User: What surface of the Halobacterial output domain-containing protein does this nanobody cover?

Target: MSFEKFDDAGSERGRPPGSDPMVSLRKSGSIGINRPALSAYFENDDGAIMYYDADDDQIGIEPVADNEADDAAYSVTKTDSGGTIAPKTFLERYDLVPDVTTQFDPRHDDEEGLVVVDLDDPMGTHGSAEDGGDEDGAE

Starting nanobody: EVQLVESGGGVVQPGGSLRLSCVASRITVSKHRMAWYRQTPGNQRDWLATIYRSGITIYADSVKGRFTVSRDNAKNTVYLQMNSLRPEDTALYYCRDRKDGYWGQGTLVTVSS

Structure prediction before any mutation:
């Protein structure tokens, strides 16, 4: 074949579409997990336990193998496009249902065994995010 | 007790501009998600814009391109710059600390000829 495969399409930051883990906090009260995040963090797990860290404004998601083994676990519904958790009671309890569906880059905290979503650091290209939100003090 | 005090509302003609201020006490605005809402009589509060701790801003479609949220960390103040104002922008405007859930008391904006 004389054609070369191009696998770096459309990435302004060197990030191919669909290759990075992403977690979506939806206005409906569900959490979307894209395919890369599902593979990285929930490959063999069908449940999730939800945690909230109010001091740092972070959600922790603990993957668990069987959502019926713990009453606190929510199901992780898996499809070809990714996964969904419907933790509406958890989100409402802590007033975390977002004003608009918001996307995040998750990280994994190996010591806690949690997928961590920092609610103060949404992806920079989601919605109408703009540079220079700070005015800085007049110095 | 946390206080959020909005100001800068008033009467303005269509096409005009206003800048709203939200001065906070007992919280540091740069460490909290801060947001603006508005409310017309008989309706729920509508979300307008959010500024995140990181400085990233997001907007409702109805105000994108006309409204800008910003903050001045030295003054512990969040701003809403409103340009190209329309009669449907007439409302009571509130700021909110989205981390702890505090609301201000609101400032009235009236857009009329």

Expert: It covers an acidic patch, mostly loops, that includes the target's Asp57, Asp95 to Val100, and Leu119 to Pro122. All structures and binding effects here come from computation rather than experiment. Numbering runs sequentially along each chain, without an antibody scheme.

User: The binder's Ile58, in CDR2, grazes the target's Val100 and His126. Does glutamine in its place enhance binding?

Expert: Yes, predicted binding is enhanced. Gln58 hydrogen-bonds to the target's Thr102, probably a better use of the position than a loose hydrophobic contact. This becomes the running best, on which later candidates build.

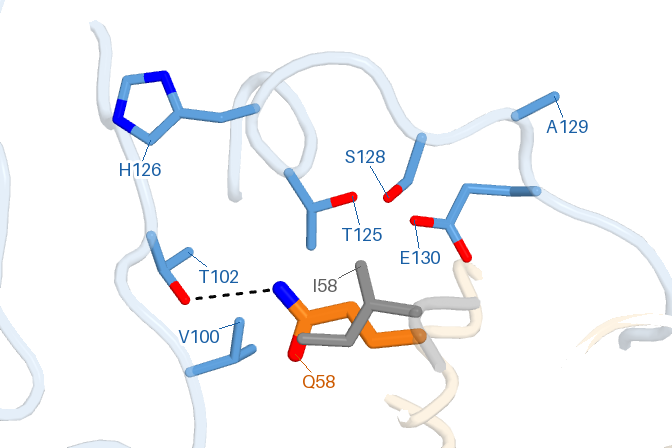
Glutamine in place of Ile58 near the target's Val100, Thr102 and His126, with the old side chain gray, the new one orange and target residues blue. Dashes in these pictures mark polar contacts in a single prediction; the discussion ignores those that don't recur across predictions.

User: In CDR1, Arg33 forms a salt bridge with the target's Asp57 and rests against Leu119 and Asp120. True or false: serine in its place would cost binding.

Expert: True, the predicted loss is large. Ser33 hydrogen-bonds to Asp120, but the Asp57 bridge goes, the binder shifts, and its Arg98 loses bonds to the target's Asp95 and Val97. Arginine's reach and charge seem to steady the whole interface.

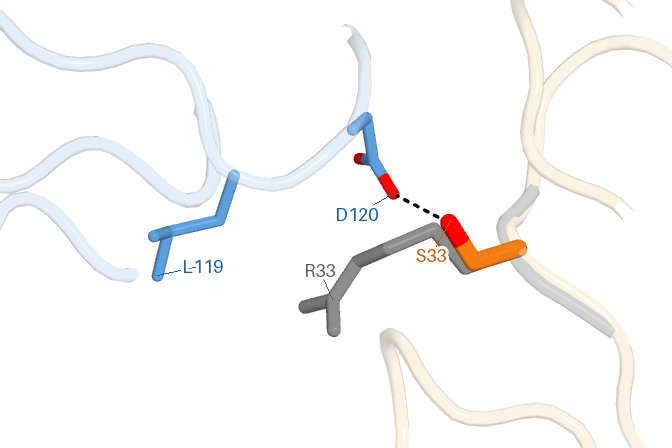
Serine in place of Arg33 by the target's Leu119 and Asp120, with the old binder laid onto the new pose.

User: CDR2's Tyr52 lies against the target's Leu119, Asp120 and Pro122. How would valine in its place change engagement?

Expert: It weakens predicted engagement. Of those contacts, Val52 keeps only Asp120. The binder moves and its Arg53 finds new hydrogen bonds, which apparently cannot make up for the ring's broad surface.

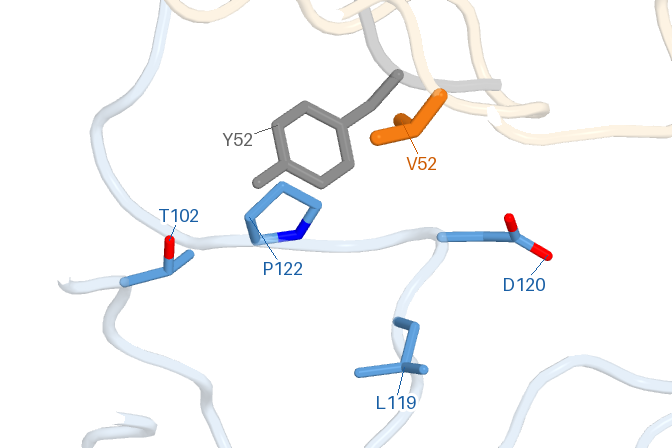
Valine in place of Tyr52 by the target's Leu119, Asp120 and Pro122.

User: The binder's Thr57 just brushes the target's Glu130. Is it true that lysine in its place would leave binding unaffected?

Expert: Yes, essentially unaffected in the prediction. The pose changes and Lys57 only skims the target's Thr125, so the added charge seems to find no partner. The running best keeps threonine.

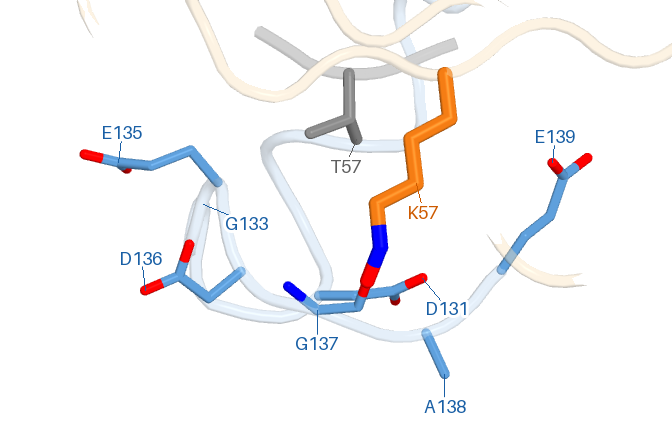
Lysine in place of Thr57, shown with the target's Asp131, Glu135, Asp136 and Glu139.

User: Would lysine in place of Tyr52, the ring against the target's Leu119, Asp120 and Pro122, be a gain or a loss?

Expert: A large predicted loss, with no reliable model of the complex. Even beside an aspartate, a flexible charged chain is probably a poor substitute for a flat ring.

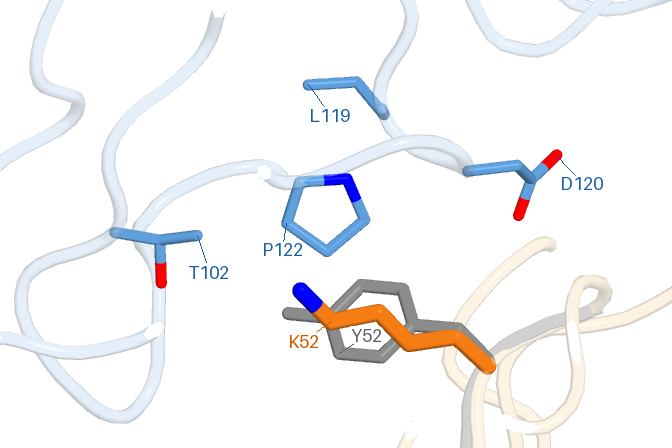
Lysine in place of Tyr52, laid onto the earlier pose by the target's Leu119, Asp120 and Pro122.

User: Is binding enhanced by aspartate in place of Tyr52, against those same target residues?

Expert: No, predicted binding is greatly diminished, and the binder's placement is again uncertain. Repulsion from the target's Asp120 may contribute, but the missing ring is what valine, lysine and aspartate have in common.

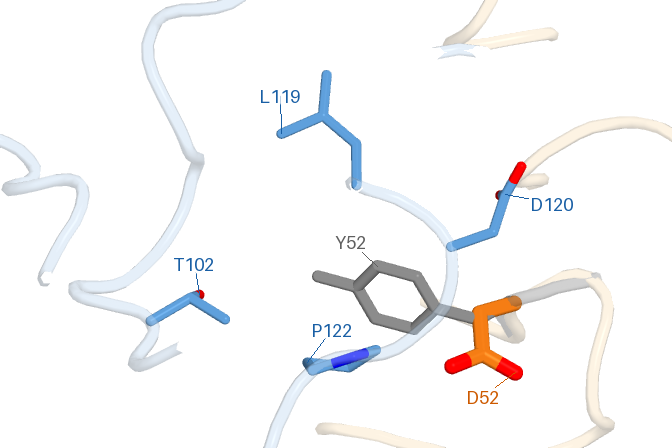
Aspartate in place of Tyr52, laid onto the earlier pose by the target's Leu119, Asp120 and Pro122.

User: CDR3's Arg98 forms salt bridges with the target's Asp95 and Asp99 and hydrogen-bonds to the backbone of Asp95 and Val97. True or false: glutamate in its place would cost binding.

Expert: True, predicted binding falls sharply, and no dependable pose emerges. Glutamate cannot donate those hydrogen bonds, and the aspartates would likely repel it.

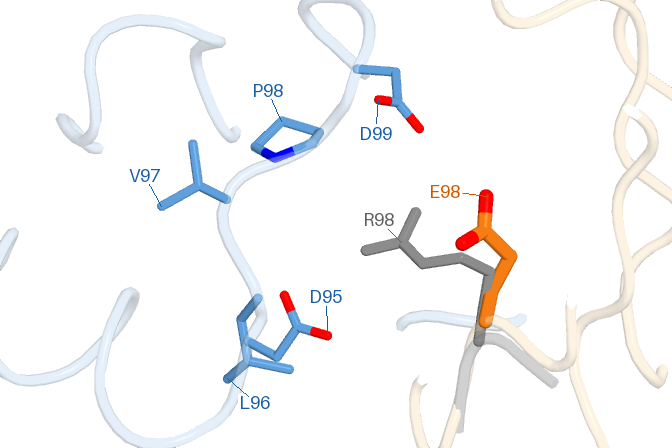
Glutamate in place of Arg98 by the target's Asp95, Val97 and Asp99.

User: CDR2's Arg53 leans on the target's Asp120 and forms a salt bridge with it. How would lysine in its place change engagement?

Expert: It strengthens predicted engagement, and this candidate becomes the running best. Lys53 still leans on Asp120 but lacks the salt bridge, so the contacts do not explain the gain.

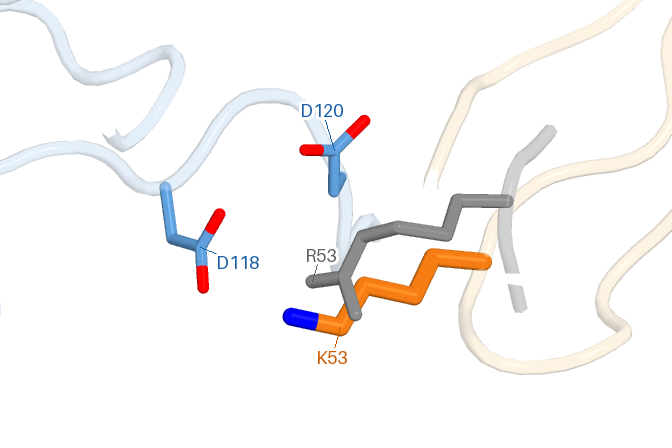
Lysine in place of Arg53 by the target's Asp118 and Asp120.

User: CDR3's Gly101 hardly reaches the target's Asp95. Is it true that asparagine in its place would leave binding unaffected?

Expert: Yes, predicted binding is about the same. Asn101 settles against Asp95, but this extra contact seems to add little, and glycine stays.

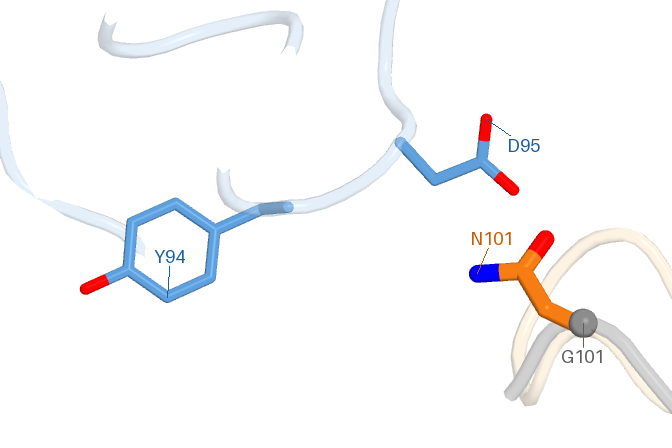
Asparagine in place of Gly101 by the target's Tyr94 and Asp95.

User: CDR3's Arg96 forms a salt bridge with the target's Asp95. Would isoleucine in its place be a gain or a loss?

Expert: A predicted loss. Ile96 makes no lasting contact, the binder shifts, and its framework Tyr37 stops packing against the target's Asp99. The salt bridge probably helps hold this side in position.

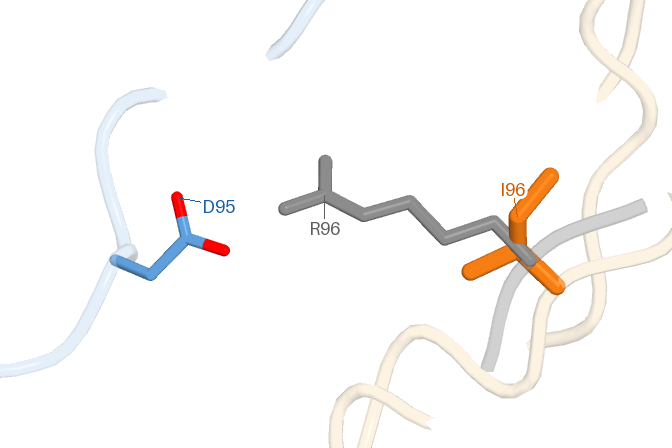
Isoleucine in place of Arg96 by the target's Asp95.

User: The binder's Lys53 rests on the target's Asp120. Does aspartate in its place enhance binding?

Expert: No, predicted binding is essentially unaltered, and lysine stays. Asp53 sits against Asp120 despite their like charges, while a shift lets the binder's Ser54 hydrogen-bond to Asp120 and Asp121. Those bonds may offset the repulsion.

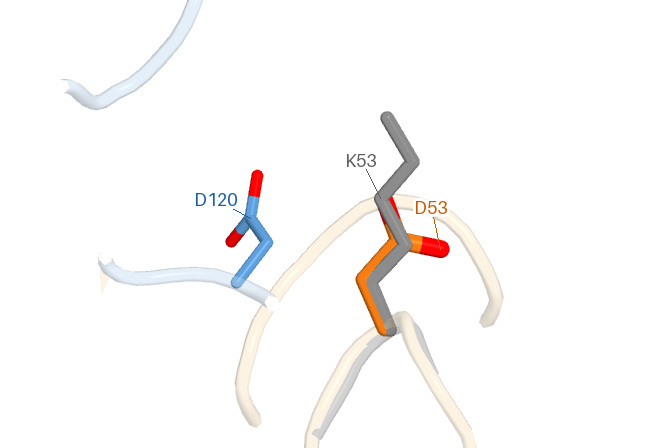
Aspartate in place of Lys53 by the target's Asp120, with the old binder laid onto the new pose.

User: CDR2's Thr50 makes only glancing contact with the target's Asp99. True or false: arginine in its place would cost binding.

Expert: True, the predicted cost is large, and the complex has no trustworthy pose. The charges look complementary, but there may be no room for arginine near the binder's Tyr37 and Trp47, which already lie against Asp99.

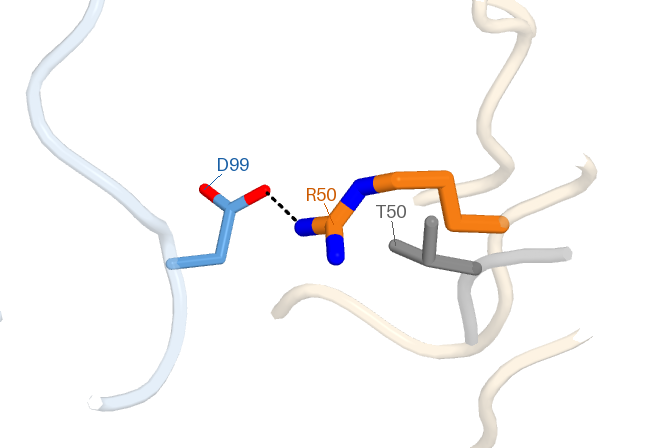
Arginine in place of Thr50 by the target's Asp99.

User: CDR2's Ile56 sits against the target's Pro122. How would valine in its place change engagement?

Expert: It strengthens predicted engagement, giving a new running best. The binder resettles, Val56 meets the target's Pro122, Gly124 and His126, and the binder's Ser54 gains hydrogen bonds to Asp120 and Asp121. A slightly smaller hydrophobic group seems to let the loop fit closer.

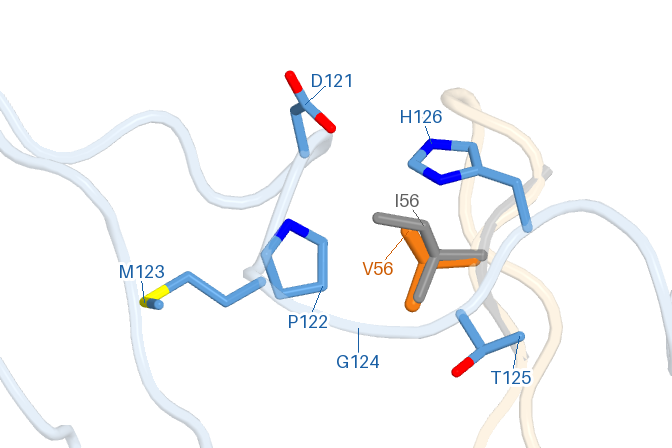
Valine in place of Ile56 by the target's Pro122, Gly124 and His126, with the old binder laid onto the new pose.

User: Is it true that threonine in place of Val56, which touches the target's Pro122, Gly124 and His126, would leave binding unaffected?

Expert: No, predicted binding drops steeply. Thr56 keeps only Pro122, the pose moves, and the binder's Ser54 loses its hydrogen bond to Asp121. Threonine is about valine's size, so its polar hydroxyl is the likely cause.

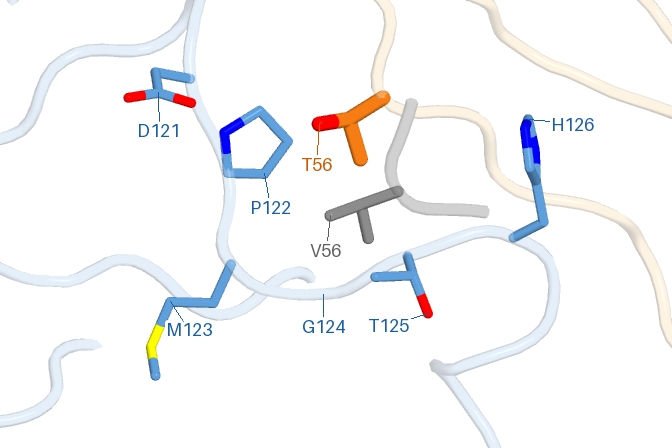
Threonine in place of Val56 by the target's Pro122, Gly124 and His126.

User: The binder's Ser54 hydrogen-bonds to the target's Asp120 backbone and to Asp121, which it also lies against. Would alanine in its place be a gain or a loss?

Expert: A predicted loss. Alanine keeps the packing and the backbone-to-backbone bond with Asp120, and its backbone gains a bond to the target's His126, while the binder's Thr57 meets Gly127. These apparently fail to replace the bonds made by serine's hydroxyl.

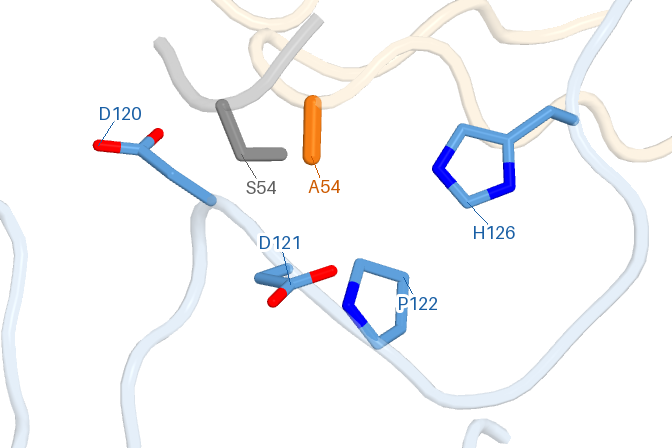
Alanine in place of Ser54 by the target's Asp120, Asp121 and His126.

User: Is binding enhanced by arginine in place of Gly101, which only grazes the target's Asp95?

Expert: No, predicted binding is diminished. Arg101 forms a salt bridge with Asp95, but the binder shifts and its Arg98 trades bonds with Asp95, Val97 and Asp99 for a bridge to the target's Asp57. The binder's Lys99 also bonds to the target's Ala54 backbone. Unlike asparagine, the new arginine seems to displace a better-placed neighbor.

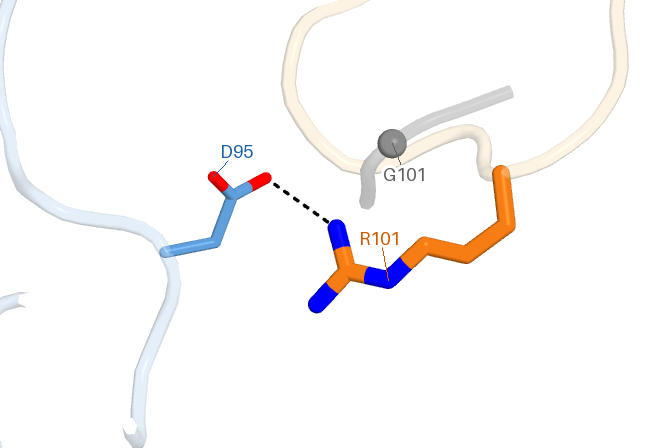
Arginine in place of Gly101 by the target's Asp95.

User: True or false: restoring arginine in place of Lys53, against the target's Asp120, would cost binding.

Expert: True, and the predicted loss is large. Arg53 still touches Asp120, but the pose shifts and the binder's Ser54 loses its backbone bond with Asp120 and its hold on Asp121. Since lysine and aspartate both fit, arginine's bulk is a likelier problem than its charge.

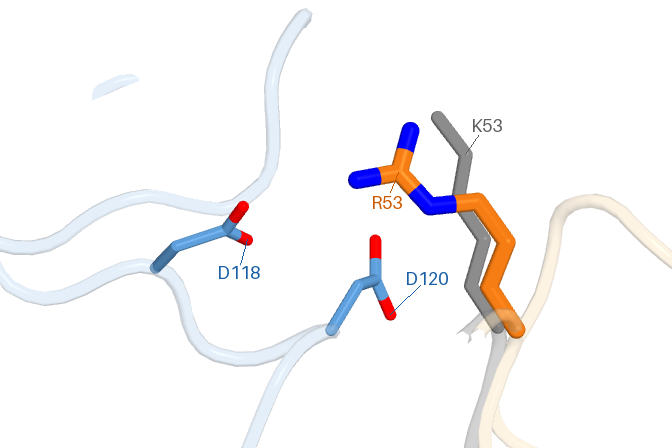
Arginine in place of Lys53 by the target's Asp118 and Asp120.

User: Tyr52 now lies against the target's Asp120 and Pro122. How would phenylalanine in its place change engagement?

Expert: It leaves predicted engagement about unchanged. Phe52 keeps the same contacts, suggesting that the ring matters and the hydroxyl is dispensable. The running best retains tyrosine.

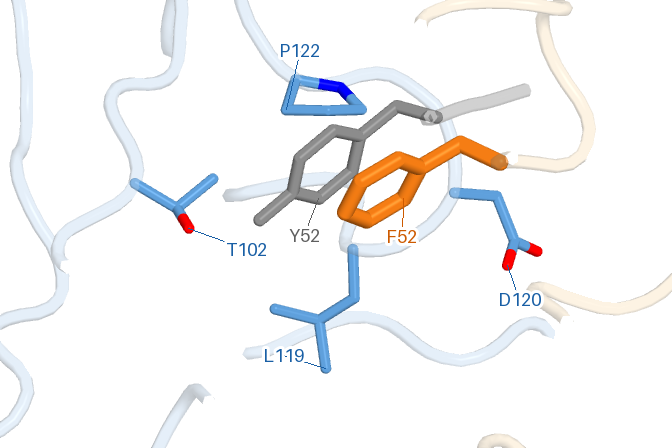
Phenylalanine in place of Tyr52 by the target's Leu119, Asp120 and Pro122.

User: Which design comes out best overall?

Expert: The one with three CDR2 mutations: glutamine in place of Ile58, lysine in place of Arg53 and valine in place of Ile56. Its interface is modelled with confidence, and its predicted binding is far better than the starting nanobody's.

Final nanobody: EVQLVESGGGVVQPGGSLRLSCVASRITVSKHRMAWYRQTPGNQRDWLATIYKSGVTQYADSVKGRFTVSRDNAKNTVYLQMNSLRPEDTALYYCRDRKDGYWGQGTLVTVSS

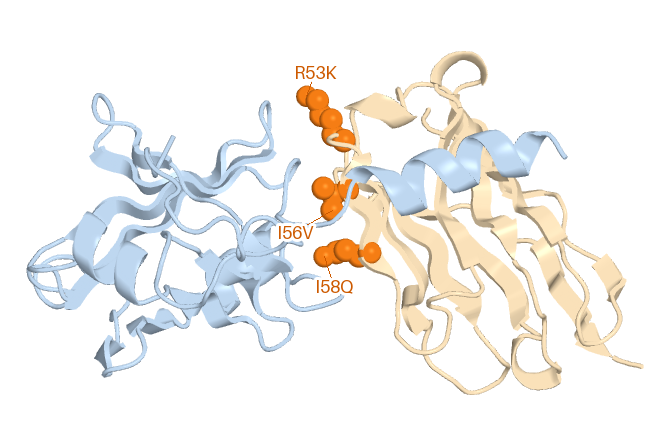
The whole final complex, with the target pale blue, the binder pale orange and the side chains that differ from the start as orange spheres.

User: What does this target want from a binder?

Expert: The predictions favor arginines at binder positions 33, 96 and 98, paired with the target's Asp57, Asp95 and Asp99. Framework Tyr37 and Trp47 also cover Asp99, though neither is varied here.

In CDR2, they favor an aromatic ring at 52 against the target's Asp120 and Pro122, serine's hydroxyl at 54 for Asp120 and Asp121, a small hydrophobic valine at 56 against Pro122, Gly124 and His126, and glutamine at 58 to reach Thr102. Position 53 accepts lysine or aspartate.

They disfavor removing the anchoring arginines, losing the ring at 52, putting polar threonine at 56, and placing arginine at 50, 53 or 101. Acidic as this surface is, positive charge appears to help only where it fits without disturbing neighboring contacts.